Engineer: The target is a DNA-binding protein from the Parcubacteria group: MAEINNVAAVLATKTVKGGGRTYFFDLRESKKGNKYVQVTESRRGQDGQNIRNTLFLFPDHAQEFQSALNEIIEQV

The starting antibody Fv is: VH: QVQLVQSGAEVKKPGASVKVSCKASGYTFLKYAIVWVRQAPGQGLEWMGDLLIKKDEIFYSENFKGRVTMTRDTSTSTVYMELSSLRSEDTAVYYCAREDIYLGYLDHWGQGTLVTVSS VL: DIQMTQSPSSLSASVGDRVTITCQASQDIDNELSWYQQKPGKAPKLLIYYTNFLADGVPSRFSGSGSGQDYTLTISSLQPEDFATYYCLQGYSIPSTFGQGTKLEIK

Backbone model:
Amino acid sequence: MAEINNVAAVLATKTVKGGGRTYFFDLRESKKGNKYVQVTESRRGQDGQNIRNTLFLFPDHAQEFQSALNEIIEQV
Amino acid sequence: QVQLVQSGAEVKKPGASVKVSCKASGYTFLKYAIVWVRQAPGQGLEWMGDLLIKKDEIFYSENFKGRVTMTRDTSTSTVYMELSSLRSEDTAVYYCAREDIYLGYLDHWGQGTLVTVSS
Amino acid sequence: DIQMTQSPSSLSASVGDRVTITCQASQDIDNELSWYQQKPGKAPKLLIYYTNFLADGVPSRFSGSGSGQDYTLTISSLQPEDFATYYCLQGYSIPSTFGQGTKLEIK
Repeated sequence: MAEINNVAAVLATKTVKGGGRTYFFDLRESKKGNKYVQVTESRRGQDGQNIRNTLFLFPDHAQEFQSALNEIIEQV
Repeated sequence: QVQLVQSGAEVKKPGASVKVSCKASGYTFLKYAIVWVRQAPGQGLEWMGDLLIKKDEIFYSENFKGRVTMTRDTSTSTVYMELSSLRSEDTAVYYCAREDIYLGYLDHWGQGTLVTVSS
Repeated sequence: DIQMTQSPSSLSASVGDRVTITCQASQDIDNELSWYQQKPGKAPKLLIYYTNFLADGVPSRFSGSGSGQDYTLTISSLQPEDFATYYCLQGYSIPSTFGQGTKLEIK
């Protein structure tokens, strides 16, 4: 779509798979050109459909979120 | 507490212009957009345009392009919407609303400004 | 432009009822849909954003669901203060567009 400048887009994706779950880490760009991260957990439901849970990491807090996650992971 | 306080009601004649102000407080002005929405008597909500404050970038509804001008003053945290060549069908309540620049929802609204266009 | 069609345009319900309002987009809007409540003489108030995220201070009896083109606002047990007009808004494309509104009346 050559003329669609005014819609959200996925610019990049990293995928982590394990234990029947897939995690998507998407770099998204809003319709106004602002970038943020969407993390999606996808798992298989009882009827074989994917169940998705979504969270957003916005620029103001994304690095703080990352630091908190790293600290907790070190205790795993 | 986030507040958007709009200027008072206006009565105008056809062909005139109106300029409505929207003063923001209680948040970081540059981190959001301001959307203008109008509502004619007994009617639904109509999106007029969208001003991204930090970039000073504006998106206008085609229904109003050419008659609407949106501006902002970062020193006073105020946004303005000017509608020219007024017609009787422009009689409406005009709202400003704060928009999340990532997900595009309007989380705080001004009180509305009634603009009446009559001969 | 993306058209948003709400159903029904009005409905009557009693306190305690479960109420469902739908909003259909003319194309896929990737869950970028929000719901607003408006009482007469007042500005709209955000209820739900990104399909199913509850805005701060909104009672848990409000919930949202949907994907693609079809979205639903549900009030699980209607309260007297819920009688109002409800609007959906797509934030996916420019221009953003509202649904036509659903008036929820007491009866």

Analyst: All structures and effects of sequence changes here are computed predictions, not measurements.

Engineer: Numbering each chain sequentially, do VL Gly91Leu and Tyr92Phe in CDR-L3 improve binding?

Analyst: No, predicted binding stays about the same. Neither version has a reliable placement on the target, so there are no contacts to interpret. The start remains the working design.

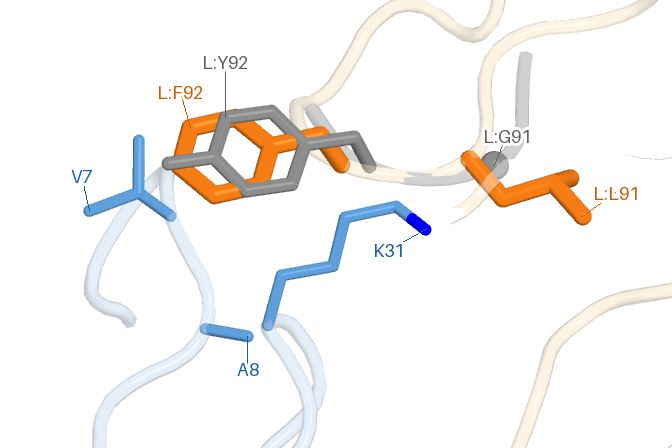
VL Gly91Leu and Tyr92Phe with target Val7, Ala8 and Lys31 (old side chains gray, new orange, target blue). Only one of the repeated predictions is pictured each time, with dashes for its possible hydrogen bonds; only those that persist from model to model count as bonds in the text.

Engineer: Does combining VH Asp50Glu, VH Tyr102Asn and VL Ile94Gln weaken or strengthen the association?

Analyst: It weakens the predicted association and is dropped. A CDR-H2 acid lengthens, and both CDR3 loops trade hydrophobic surface for amides, but the docking is too uncertain to show why that hurts.

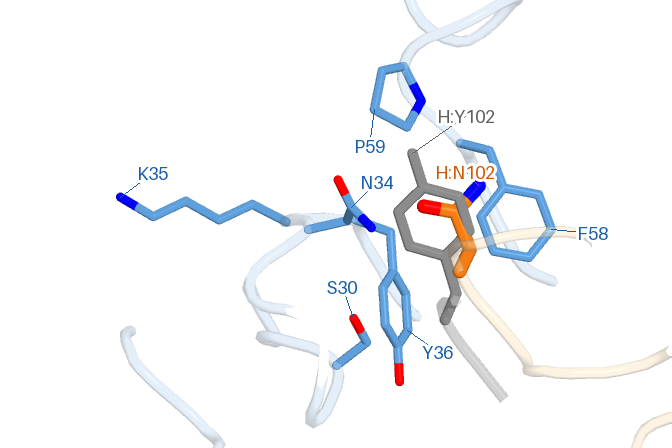
VH Tyr102Asn with target Tyr36, Phe58 and Pro59.

Engineer: Would VL Glu32Asp in CDR-L1 compromise the hold?

Analyst: Unlikely; the modelled hold is about the same. Shortening this acid preserves its charge and leaves the placement unresolved. Glutamate stays.

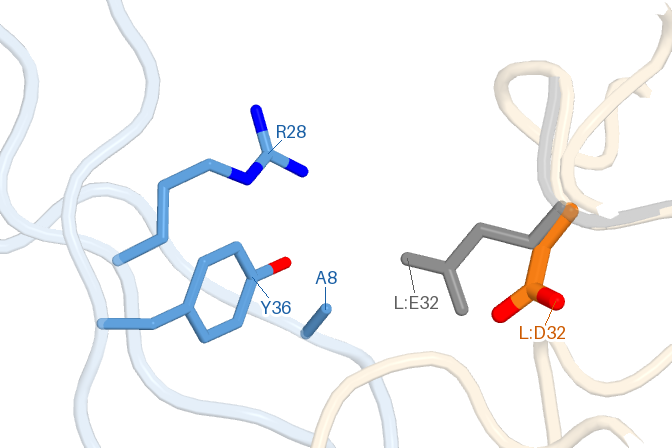
VL Glu32Asp with target Ala8, Arg28 and Tyr36.

Engineer: Are VH Leu52His and Tyr102Leu predicted to strengthen or weaken binding?

Analyst: Predicted to weaken it, so neither is kept. CDR-H2 gains a polar ring and CDR-H3 loses an aromatic one, with no trustworthy contacts to explain the result.

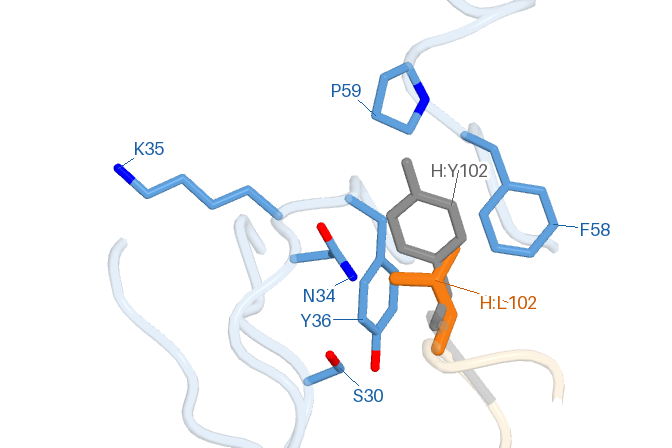
VH Tyr102Leu with target Tyr36, Phe58 and Pro59.

Engineer: Do VL Gly91Ser and Ile94Leu make it bind better?

Analyst: Yes, predicted binding rises sharply, and this becomes the working design. The Fv now has a well-defined placement. In CDR-L3, VL Leu94 rests against target Asn6 and Lys31 and forms a backbone-to-backbone hydrogen bond with that asparagine, while VL Ser91 only grazes the lysine. Replacing flexible glycine or moving the side-chain branch may help the loop settle, but their effects cannot be separated.

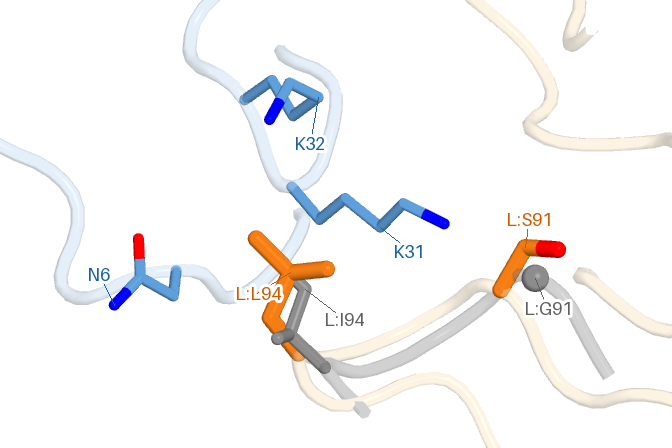
VL Gly91Ser and Ile94Leu with target Asn6, Lys31 and Lys32.

Engineer: Does neighbouring VL Ser93Ala weaken or strengthen the association?

Analyst: It strengthens the computed association and is kept. Both residues lie against target Val7, so the contacts alone don't explain the gain. A methyl may suit that nonpolar neighbour better than serine's hydroxyl.

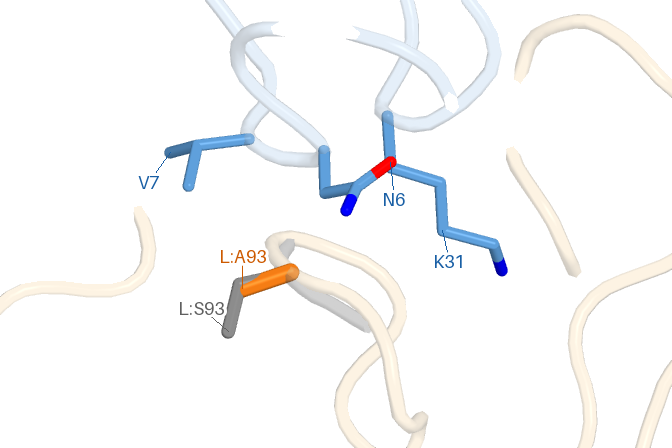
VL Ser93Ala with target Asn6, Val7 and Lys31.

Engineer: Would VH Ala33Asp in CDR-H1 compromise the hold?

Analyst: Unlikely; the hold is predicted to tighten. Alanine makes no consistent contact, whereas aspartate forms a salt bridge with target Lys32. Pairing with that positively charged loop residue probably explains the gain, and the substitution carries forward.

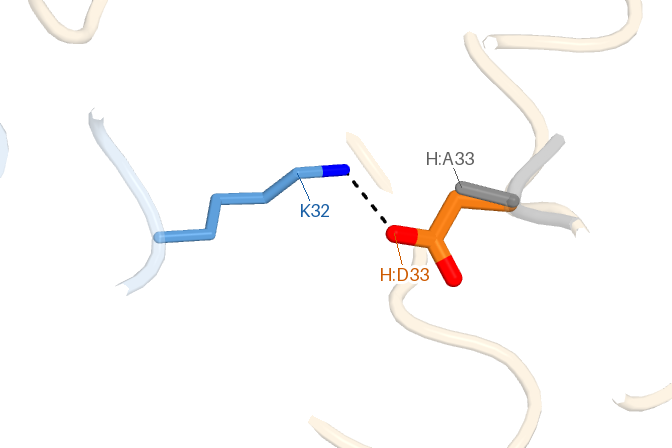
VH Ala33Asp with target Lys32.

Engineer: Is VH Leu52Asp with VL Glu32Tyr and Phe53Asn predicted to strengthen or weaken binding?

Analyst: Predicted to strengthen it, and all three join the working design. VL position 32 exchanges a salt bridge to target Arg28 for packing on target Ala8 and a hydrogen bond to target Tyr36. VH position 52 largely withdraws from target Lys32. VL position 53, in CDR-L2, goes from packing on target Thr54 and Phe56 to just brushing the latter. Elsewhere, VL Tyr50 gains packing against target Gln38, and VL Leu94 against target Lys32. No single substitution can take the credit.

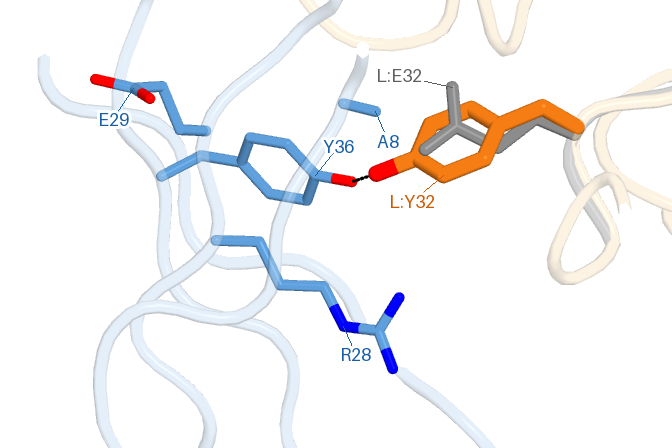
VL Glu32Tyr with target Ala8, Arg28 and Tyr36.

Engineer: Does VH Leu51Tyr with VL Tyr50Trp and Ser96Tyr improve binding?

Analyst: No, predicted binding is far worse, and the variant is discarded. VL Trp50 lies against target Arg28 and Phe56 but lacks tyrosine's hydrogen bonds to target Arg28 and Gln38, and VL Leu94 slips off target Lys32. Those losses may outweigh new hydrogen bonds from VL Tyr96 to target Lys31 and from VH Lys55 to the target Lys32 backbone. VH position 51 stays peripheral.

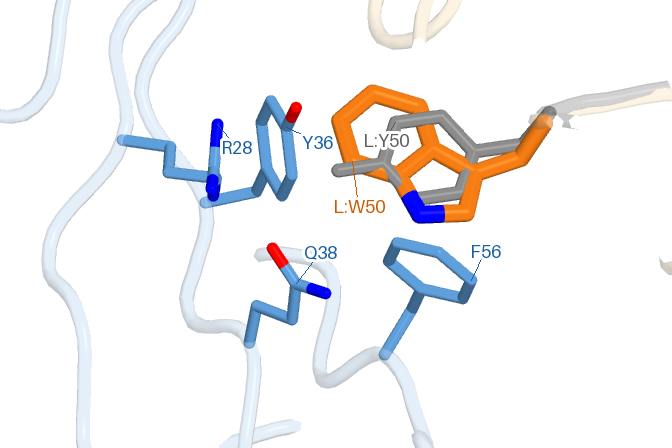
VL Tyr50Trp with target Arg28, Gln38 and Phe56.

Engineer: Do VL Tyr32Phe and Pro95Leu weaken or strengthen the association?

Analyst: They weaken it in the prediction, so both are dropped. VL Phe32 still meets target Ala8 but has no hydroxyl to bond with target Tyr36. Some packing on target Asn6, Val7 and Lys35 also disappears. Neither residue at VL position 95 makes lasting contact, though losing proline could loosen the loop.

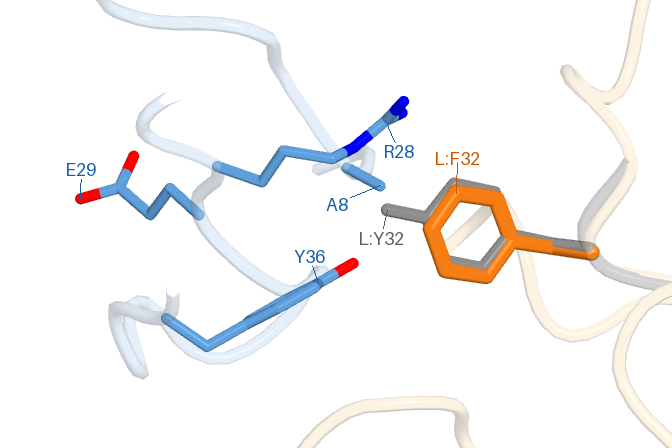
VL Tyr32Phe with target Ala8 and Tyr36.

Engineer: Would VL Ala93Gln compromise the hold?

Analyst: Unlikely; the expected hold is about the same. Glutamine still rests on target Val7, though VL Leu94 loses its packing on target Lys32. A longer side chain seems tolerated, but alanine stays.

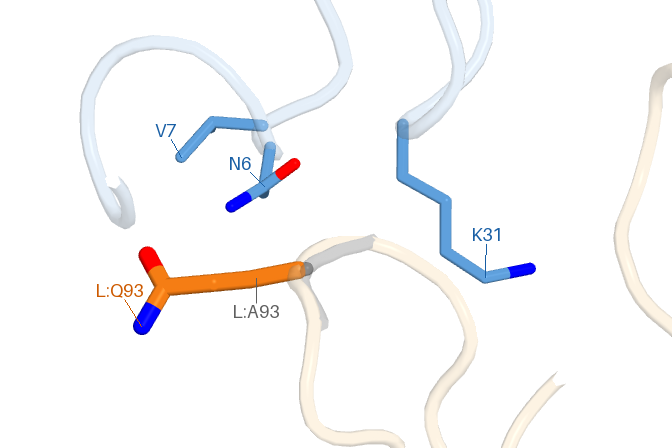
VL Ala93Gln with target Asn6, Val7 and Lys31.

Engineer: Is VL Tyr92Pro predicted to strengthen or weaken binding?

Analyst: Predicted to weaken it, so tyrosine stays. The backbone hydrogen bond to target Ala8 survives, but the ring's packing on target Val7 and Ala8 goes, as does packing by VL Ala93 on target Val7 and VL Tyr50 on target Gln38. New CDR-H2 contacts with target Lys31 and Lys32 apparently cannot compensate.

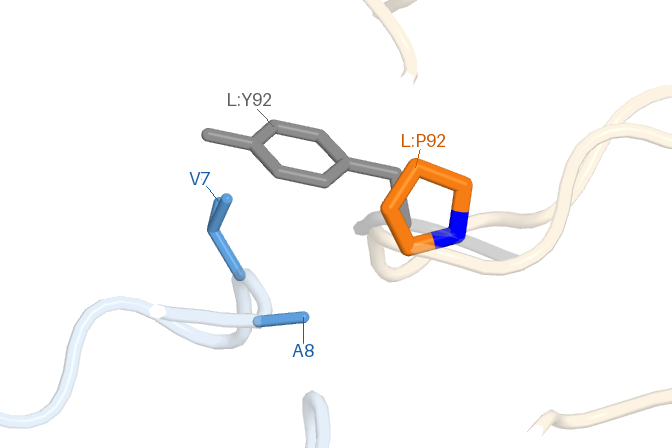
VL Tyr92Pro with target Val7 and Ala8.

Engineer: Does VH Phe59Met in CDR-H2 make it bind better?

Analyst: No, computed binding hardly changes. Phenylalanine sits against target Asn6 while methionine scarcely reaches it, suggesting that this contact contributes little. The working design is unchanged.

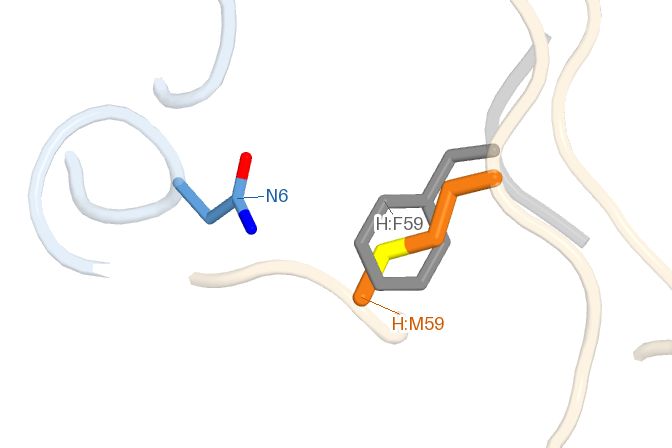
VH Phe59Met with target Asn6.

Engineer: Does VH Glu99Tyr with VL Tyr92Phe and Ala93Leu weaken or strengthen the association?

Analyst: It greatly weakens the predicted association and is rejected. The Fv no longer docks reliably. Removing the CDR-H3 acid that pairs with target Lys31 and Lys32 is a plausible cause, though the VL substitutions beside target Val7 and Ala8 may contribute.

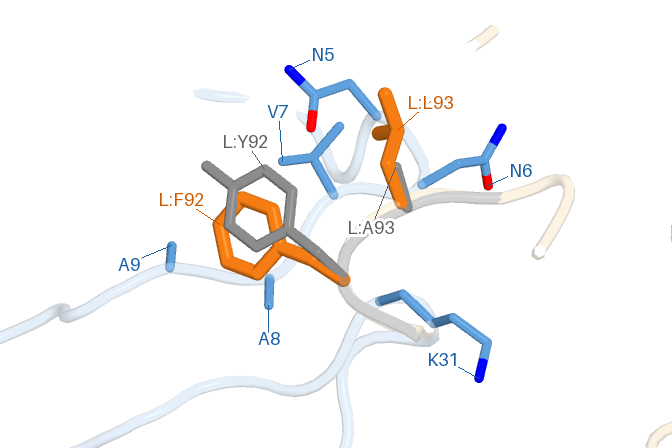
VL Tyr92Phe and Ala93Leu, overlaid on the working design's pose, with target Val7 and Ala8.

Engineer: Would VH Glu99Leu alone compromise the hold?

Analyst: Yes, severely, according to the prediction. Leucine cannot form glutamate's salt bridges to target Lys31 and Lys32 and finds no stable contact. VH Asp52 picks up a bridge to target Lys32, but that seems a poor replacement. Glutamate stays.

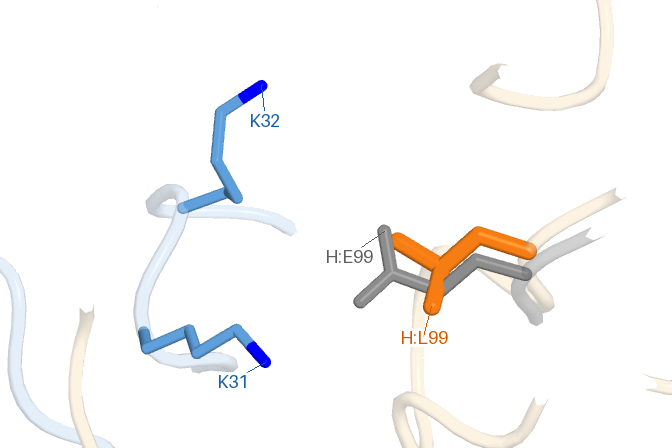
VH Glu99Leu with target Lys31 and Lys32.

Engineer: Is VH Asp33Met predicted to strengthen or weaken binding?

Analyst: Predicted to weaken it, so aspartate stays. Methionine touches target Lys32 without balancing its charge, and that lysine also loses its bridge to VH Glu99 and its packing with VH Asp50. The latter gains a bridge to target Lys31, apparently not enough to compensate.

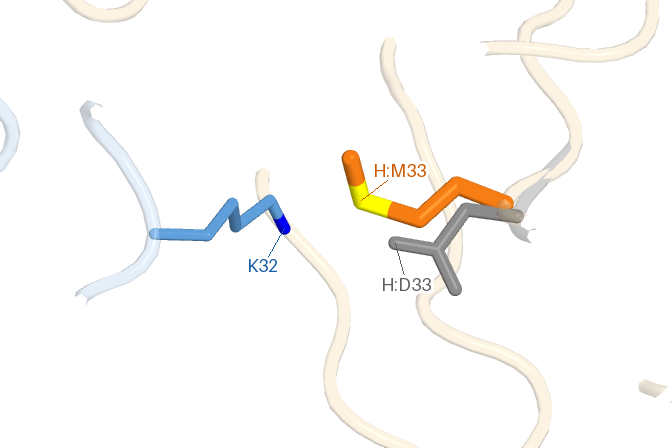
VH Asp33Met with target Lys32.

Engineer: Do VH Asp33Tyr, VH Tyr102Lys and VL Asp30Ala improve binding?

Analyst: No, predicted binding falls steeply, and none is kept. The variant removes the acids pairing with target Lys32 and Arg28, and puts a positive charge where a ring lay against target Asn34, Lys35, Tyr36, Phe58 and Pro59. Any of these could hurt, and no dependable placement remains to examine.

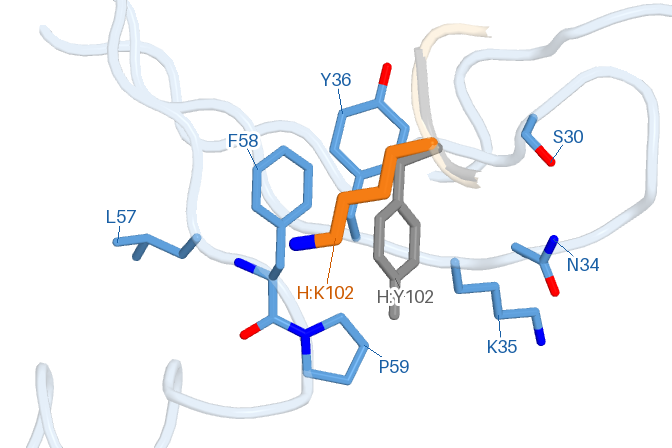
VH Tyr102Lys, overlaid on the working design's pose, with target Lys35, Tyr36 and Phe58.

Engineer: Which design comes out best overall?

Analyst: The one carrying VH Ala33Asp and Leu52Asp with VL Glu32Tyr, Phe53Asn, Gly91Ser, Ser93Ala and Ile94Leu. It has a confidently modelled interface and is predicted to bind far better than the start: VH: QVQLVQSGAEVKKPGASVKVSCKASGYTFLKYDIVWVRQAPGQGLEWMGDLDIKKDEIFYSENFKGRVTMTRDTSTSTVYMELSSLRSEDTAVYYCAREDIYLGYLDHWGQGTLVTVSS VL: DIQMTQSPSSLSASVGDRVTITCQASQDIDNYLSWYQQKPGKAPKLLIYYTNNLADGVPSRFSGSGSGQDYTLTISSLQPEDFATYYCLQSYALPSTFGQGTKLEIK

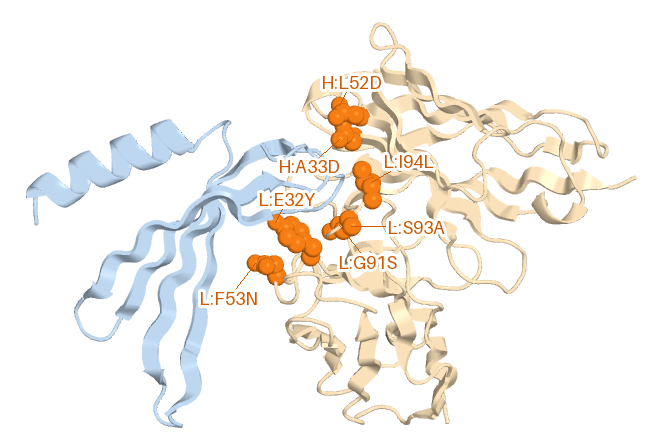
The final complex, target pale blue and binder pale orange, with substituted side chains as orange spheres.

Engineer: What does this target want from a binder?

Analyst: The predictions favor acids around target Lys31 and Lys32: VH Glu99 above all, then VH Asp33, with VH Asp50 alongside. VL Asp30 also pairs with target Arg28, and VH Lys31 with target Asp60, though neither is tested alone.

They favor CDR-L3 lying along target Asn6 to Ala8, with VL Tyr92 and Leu94 supplying packing and backbone hydrogen bonds, and alanine or glutamine between them. VH Tyr102 and Leu103 provide aromatic and nonpolar cover for the patch around target Tyr36, Phe56 and Phe58. Tyrosines at VL positions 32 and 50 combine packing with hydrogen bonding, though their support comes from combined substitutions.

The predictions argue against hydrophobic replacements at VH positions 33 and 99, against proline at VL position 92 and, less certainly, against replacing VH Tyr102, VL Tyr32 or VL Tyr50.